How can a small helical protein grip a surface where oily side chains lie among charged groups and exposed loop backbone? Covering the first is favorable, but taking water from the others has a cost. The target here is subtilisin inhibitor 1 from Pentapetalae, possibly one domain of it, and the binder is an 81-residue minibinder.

Target: MAEEDSKQNAISNDQPQQPLPTLPGYRYGGGGSGERKTWPELVGLTSEEAERRIKEEIPGVNVHVIPPDYFVTMDFRTDRVRIFTDSSGKVSRAPMIG

Starting binder: QLLEELKGYSLSEKERIMMIRALIVRRYAERYGLSQRPRDMIELMIEVLKQGGNSEFALEAMEDNYEKLVKLVEKAKAAHQ

Structure prediction before any mutation:
């Protein structure tokens, strides 16, 4: 899954540059119930600092920074943390595994 | 007509609501000429909803995408004036 690189290249949804995955073998809709690790203490930090702290806690985790107006995939991953940011690059909601 | 498209799918109530939202936003995306990326996301959401059995996580992701799609429609509609 290469969503990290493609999502970080867009400034606004008015000018999307890459198609979204539509692969037939794409698995989504399952998983994600139950306990999810969250980081509510990171809200308000820069995404760079939040990513650093998450990777210190879980080395090897895949961090995806999601700017405003980016779409997200509907699959659940136990090895991924999305960091949603506001327009100033600050974490806008508690990051979570998923 | 939207209800006819819902027939034949075994959808939960939350999935049914999101499917109605996706079908409406698809119509507006066509009307106001949204670019390919949001159109692809709308079709992907519809495909995933058709599978049924979507988790709360998947539906939350769809809600995030839906909110962004509505904003894009609103921008495109204003530009048509």
């Amino acid at each position: 899954m290469a969503e990290e690189d493609s999502k970080q290249n867009a400034i606004s949804n008015d000018q999307p540059q890459q198609p979204l995955p539509t692969l037939p073998g794409y698995r989504y809709g399952g998983g994600g119930s139950g306990e999810r690790k969250t980081w509510p203490e990171l809200v308000g930090l820069t995404s760079e600092e939040a990513e650093r702290r998450i990777k210190e806690e879980i080395p090897g985790v895949n961090v995806h920074v999601i700017p405003p107006d980016y779409f997200v995939t509907m699959d659940f991953r136990t090895d991924r943390v999305r960091i949603f940011t506001d327009s100033s690059g600050k974490v806008s909601r508690a990051p979570m595994i998923g | 007509q939207l209800l006819e498209e819902l027939k034949g799918y075994s959808l939960s109530e939350k999935e049914r609501i999101m499917m109605i939202r996706a079908l409406i936003v698809r119509r507006y995306a066509e009307r106001y000429g949204l670019s390919q990326r949001p159109r692809d996301m709308i079709e992907l959401m519809i495909e995933v909803l058709k599978q049924g059995g979507n988790s709360e996580f998947a539906l939350e992701a769809m809600e995030d995408n839906y909110e962004k799609l509505v904003k894009l429609v609103e921008k495109a509609k204003a530009a048509h004036q």

Nothing here is measured: the structures are modelled, and each outcome comes from comparing computed interfaces. Every candidate is a set of binder substitutions made in the reference, the best design so far.

## Candidate 1

What does L44→I + F57→Y do to the starting design?

Prediction: It underperforms in silico. The binder shifts, and position 44 on helix 3 keeps target M74 but loses Y28. Position 57 on helix 4 stays against target R36 and F76 while trading D75 and G98 for G32. Either loss could matter.

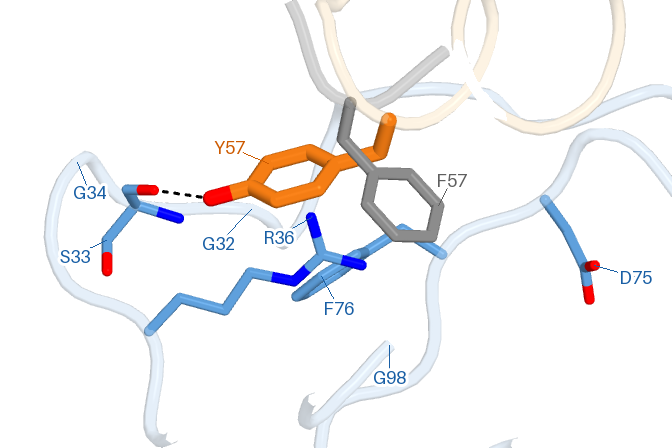
F57→Y near target R36, D75 and F76, with the old side chain gray, the new one orange and the target blue. Dashes in these pictures mark polar contacts in a single prediction; the discussion ignores those that don't recur across predictions.

## Candidate 2

How does R37→N + V48→R fare?

Prediction: A large loss, with no reliable placement of the binder. On helix 3, R37 had touched target P16, L20 and F71 and hydrogen-bonded to the Q18 backbone, while V48 met target Y28 and M74. Shortening one and charging the other plausibly disrupts both patches.

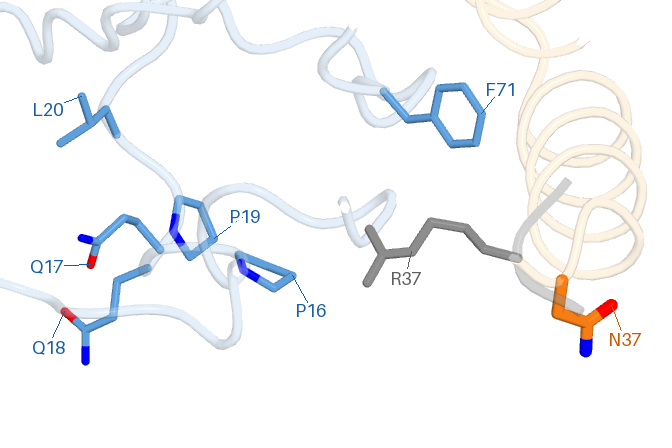
R37→N with target P16, Q18, L20 and F71.

## Candidate 3

What follows from Q51→A + F57→W?

Prediction: The pair scores below the reference. Alanine gives up the contact with target Y28, and in a shifted pose tryptophan keeps target R36 and F76 but exchanges D75 and G98 for G31 and G32. Binder D64 newly meets target F84, an awkward neighbor for a charge.

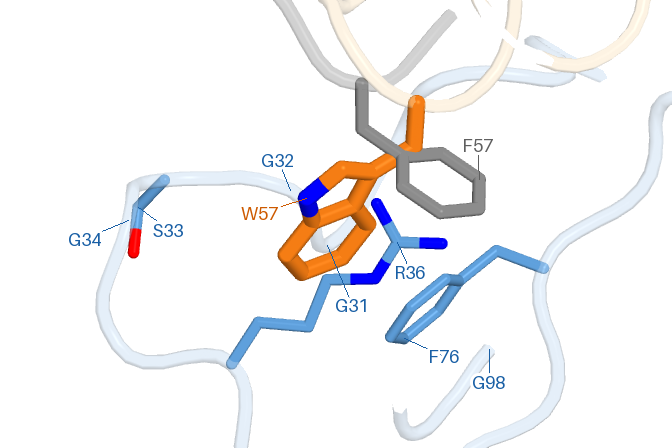
F57→W with target G31, G32, R36 and F76.

## Candidate 4

What about F57→Y + D64→I?

Prediction: A large gain, and this becomes the reference. On helix 4, position 64 swaps a salt bridge with target R93 for nonpolar contact with F84. The binder resettles, its E67 takes over the bridge, and its K68 hydrogen-bonds to the target P67 backbone. Y57 touches only target R36 and F76. Since tyrosine also appears in candidate 1, isoleucine is the likelier cause, though it is not tested alone.

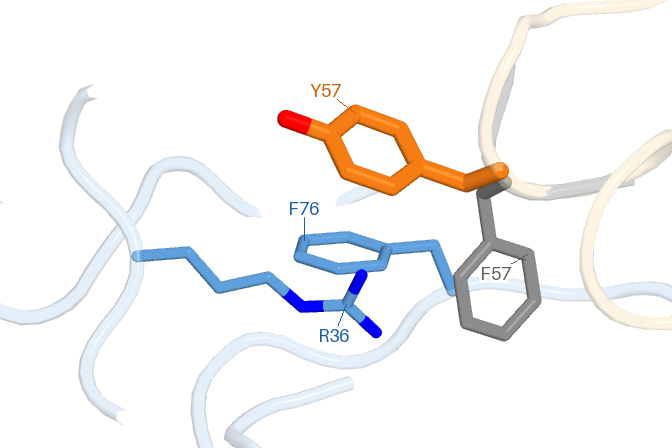
F57→Y with target R36 and F76, the old binder overlaid on the new pose.

## Candidate 5

How does D40→N + A61→M compare?

Prediction: It outperforms the reference in silico and replaces it. Position 40 has no stable target contact either way. On helix 4, A61 touched only target M74, whereas methionine also reaches V72 and F84, apparently filling a hydrophobic space. As the pose adjusts, binder V48 regains target M74, and Y57 meets target D75 and hydrogen-bonds to R82, although binder K68 loses its bond to target P67.

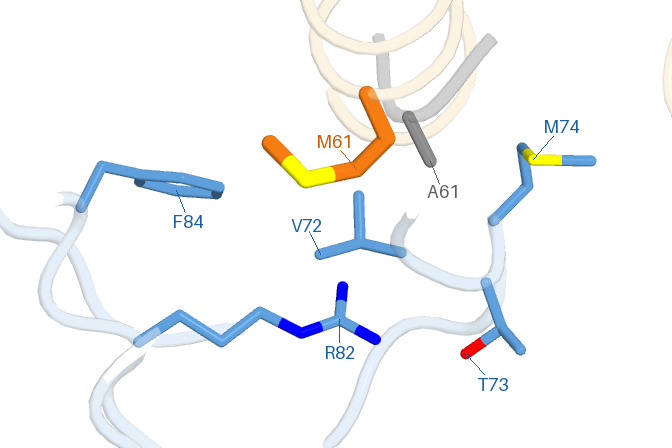
A61→M among target V72, M74 and F84.

## Candidate 6

What happens with M41→I + Y57→H?

Prediction: This is predicted to impair binding. On helix 3, position 41 keeps target F71 and adds I11. Histidine bonds to the target D75 backbone but loses R36, M96 and tyrosine's hydrogen bonds to R82 and the G98 backbone. The smaller ring may cover too little surface.

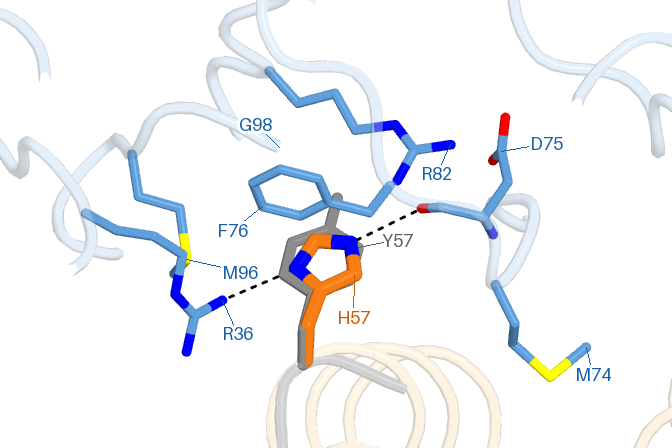
Y57→H with target R36, D75, F76 and R82, the old binder overlaid on the new pose.

## Candidate 7

Where does M62→F + L69→M land?

Prediction: Below the reference. Both helix 4 positions keep their target partners, M74 and F71 respectively, while binder V48 slips off target M74. These contacts do not clearly explain the loss.

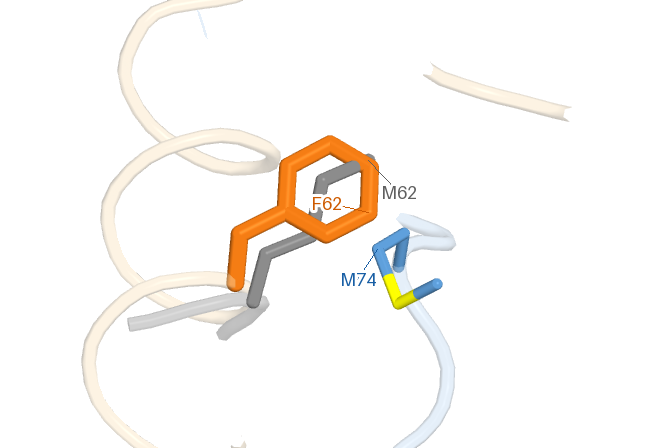
M62→F beside target M74.

## Candidate 8

What is the effect of L44→I + K77→R?

Prediction: Essentially none. Isoleucine only grazes target M74, and position 77 on helix 4 has no lasting target contact with either side chain. Close contact at 44 seems dispensable in this pose.

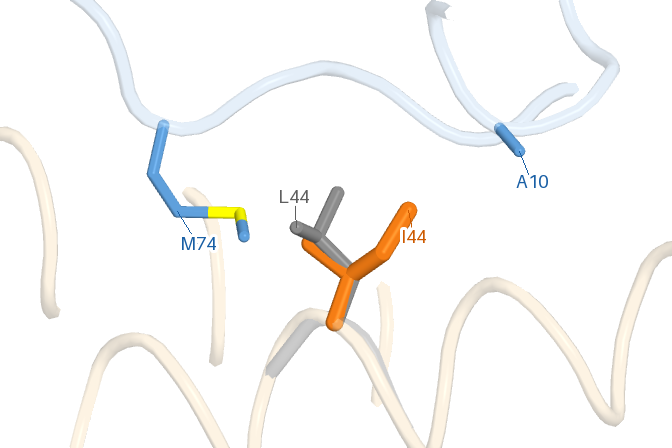
L44→I near target A10 and M74, the old binder overlaid on the new pose.

## Candidate 9

How is M61→H + M62→F received?

Prediction: It scores far below the reference. Histidine retains target V72 but loses M74 and F84. F62 still touches target M74, but the pose moves and binder L44 and V48 leave it. Candidate 7 shares F62 and loses less, suggesting that a polar ring suits the hydrophobic space at 61 poorly.

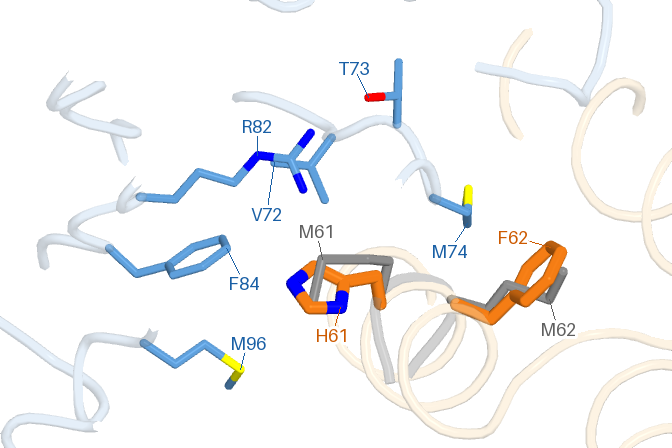
M61→H + M62→F with target V72, M74 and F84, the old binder overlaid on the new pose.

## Candidate 10

What comes of Y57→W + L69→I?

Prediction: A rough tie, so the reference stays. Tryptophan covers target R36, F76, M96 and G98, and bonds to the D75 backbone in place of tyrosine's hydrogen bonds. I69 keeps target F71. Unlike in candidate 3, tryptophan reaches the target's C-terminal residues, which may be why it is tolerated.

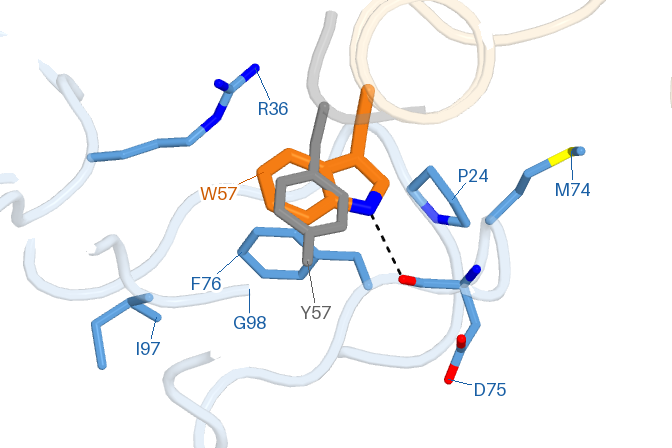
Y57→W with target R36, D75, F76 and G98.

## Candidate 11

And L44→V + Y57→F?

Prediction: The score holds about level. In a shifted pose, valine merely brushes target M74. Phenylalanine keeps target R36, D75, F76 and G98 but loses M96 and the hydrogen bonds, so the ring appears to matter more than the hydroxyl.

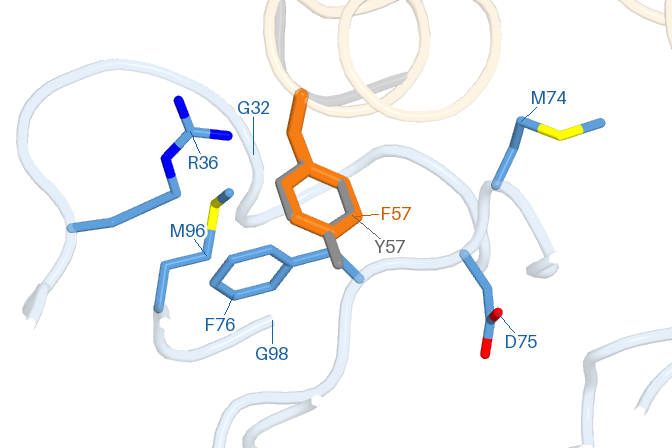
Y57→F with target R36, D75, F76 and G98, the old binder overlaid on the new pose.

## Candidate 12

How does Y57→E + L69→I perform?

Prediction: It underperforms badly in silico. The binder moves, and glutamate retains only target R36 and F76, while I69 stays on target F71. Candidate 10 tolerates the same I69, which points to glutamate. It lacks a broad ring and may be repelled by target D75.

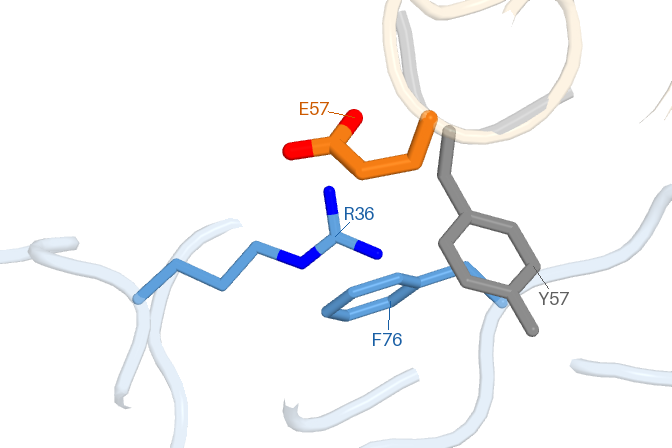
Y57→E with target R36 and F76, the old binder overlaid on the new pose.

## Candidate 13

What does V48→F + E60→D change?

Prediction: The outcome is about the same. F48 still meets target M74. On helix 4, the shorter acid at 60 loses target M96 but preserves the salt bridge to R36, so charge may count for more than length.

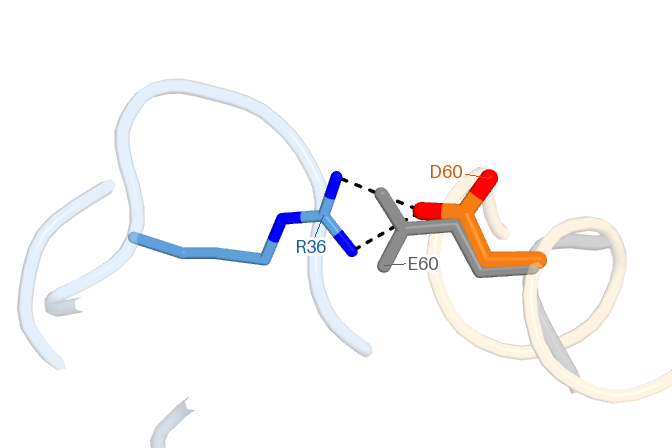
E60→D beside target R36, the old binder overlaid on the new pose.

## Candidate 14

What results from M61→V + L69→F?

Prediction: A large predicted loss. Valine touches target M74 but falls short of V72 and F84, and the pose changes, taking binder Y57 off target D75. F69 keeps target F71. Lost reach at 61 is a plausible cause, though added bulk at 69 could contribute.

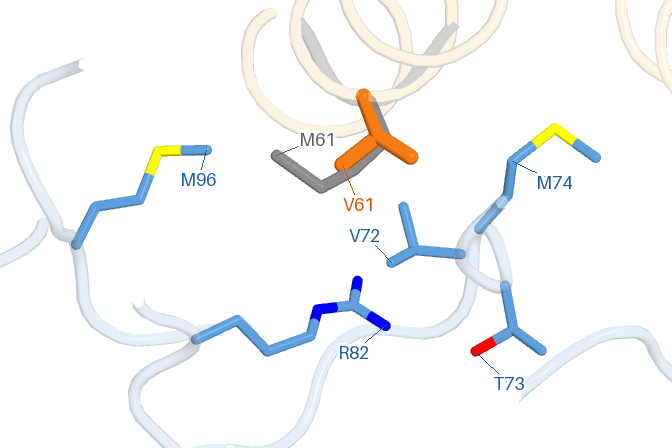
M61→V with target V72, M74 and R82, the old binder overlaid on the new pose.

## Candidate 15

How does R37→H + N65→T rank?

Prediction: Below the reference. R37 only skimmed target F71, while histidine contacts it along with Q8 and N9. On helix 4, T65 keeps target F71 and adds M74, but lacks asparagine's hydrogen bond to the V72 backbone. That bond may help position the helix.

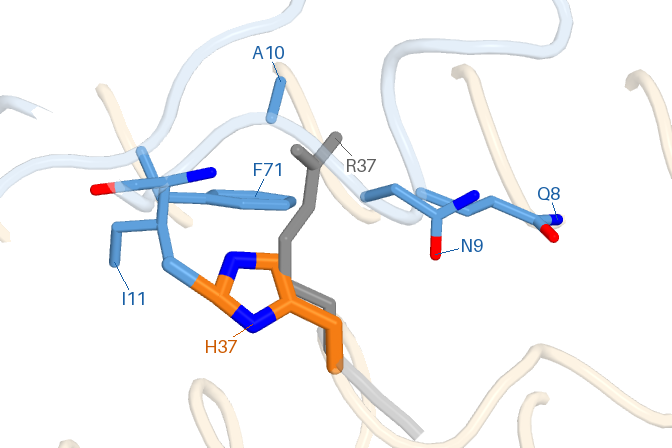
R37→H with target Q8, N9 and F71, the old binder overlaid on the new pose.

## Candidate 16

What does I64→Q + L69→N bring?

Prediction: A steep loss, and the model finds no convincing pose. I64 had rested against target F84 and R93, and L69 against target F71. Polar amides are probably poor covers for these aromatic rings, though their effects cannot be separated.

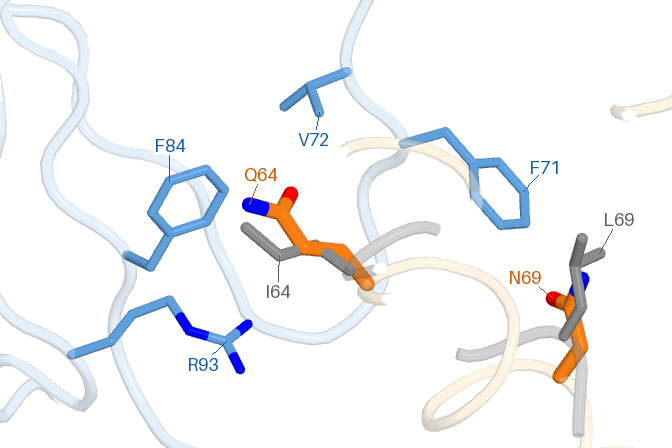
I64→Q + L69→N with target F71, F84 and R93, the variant overlaid on the earlier design's pose.

## Candidate 17

How about Y57→E + M61→A?

Prediction: This is predicted to impair binding severely. Glutamate again holds only target R36 and F76, and alanine only target M74. Both neighboring patches are left less covered, but glutamate already accompanies a large loss in candidate 12, so alanine's share is unclear.

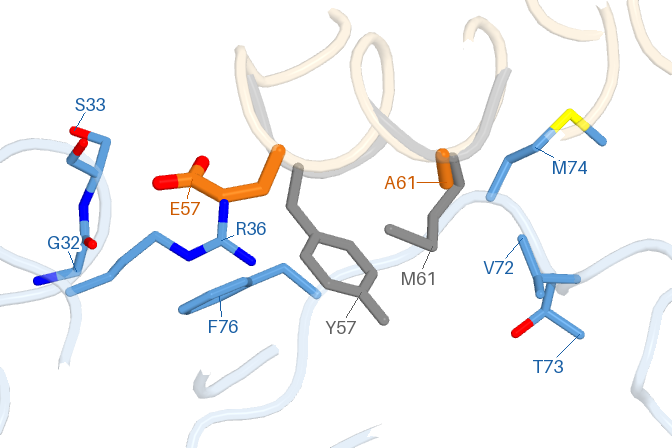
Y57→E + M61→A with target R36, V72, M74 and F76, the old binder overlaid on the new pose.

## Candidate 18

What is expected of M61→L + N65→G?

Prediction: It scores far below the reference. Leucine keeps target M74 and F84, but both new residues lose target V72, including the backbone hydrogen bond. The pose shifts, and binder E60 switches its bridge from target R36 to R93. Glycine may also destabilize the helix.

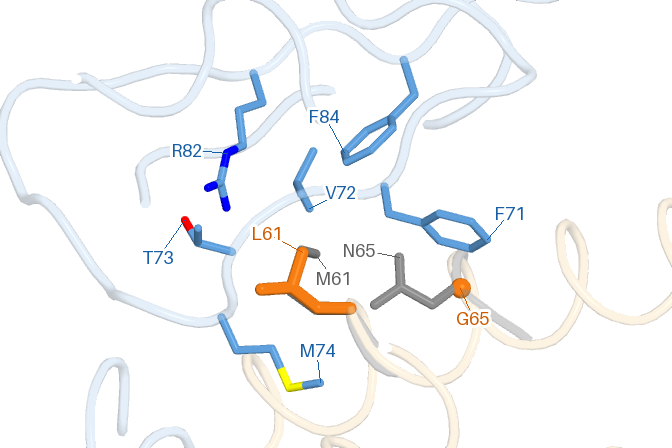
M61→L + N65→G with target F71, V72, M74 and F84, the old binder overlaid on the new pose.

## Candidate 19

What does E67→L + L72→M do?

Prediction: It is on a par with the reference. On helix 4, L67 forfeits the salt bridge to target R93, while M72 makes fuller contact with target F71 and binder K68 leaves that ring. The bridge may be dispensable, or the effects may cancel.

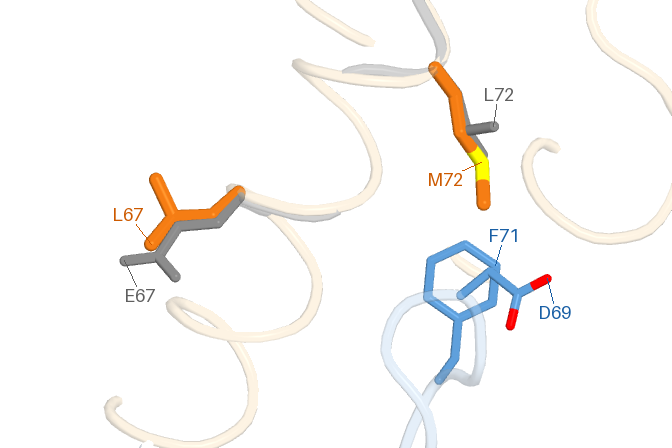
E67→L + L72→M near target D69 and F71, the old binder overlaid on the new pose.

## What does this target want?

The best design is candidate 5, carrying D40→N + F57→Y + A61→M + D64→I. It scores far above the start, with a confidently modelled interface.

Its sequence: QLLEELKGYSLSEKERIMMIRALIVRRYAERYGLSQRPRNMIELMIEVLKQGGNSEYALEMMEINYEKLVKLVEKAKAAHQ

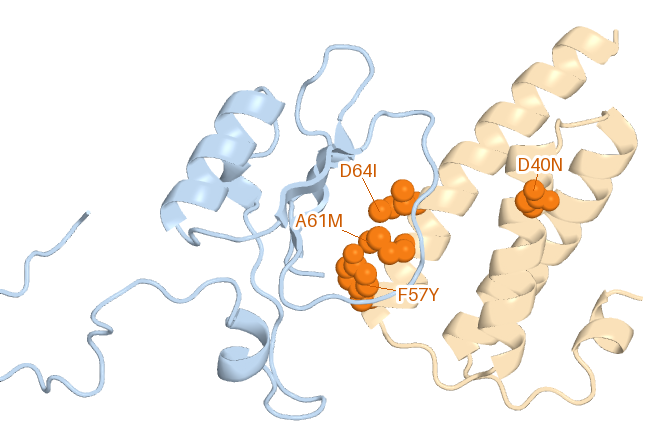
The final complex, with the target pale blue, the binder pale orange and side chains that differ from the start as orange spheres.

The predictions favor an interface carried by helix 4, although substitutions come in pairs and individual roles are inferred. Binder position 61 is best served by methionine, long and flexible enough to span target V72, M74 and F84, with a nonpolar residue such as isoleucine at 64 against F84. Position 57 suits a large aromatic ring over target R36 and F76: tyrosine, phenylalanine and tryptophan perform similarly in the later pose. Asparagine at 65 supplies a hydrogen bond to the target V72 backbone.

Around this core, the favored designs keep an acid at binder position 60 for target R36, methionine at 62 against target M74, and leucine or isoleucine at 69 against target F71. Positions 44 and 48 tolerate nonpolar alternatives in the later pose.

The predictions argue against glutamate or histidine at 57, shorter or polar residues at 61, giving up asparagine at 65, and polar side chains at 64 and 69 together.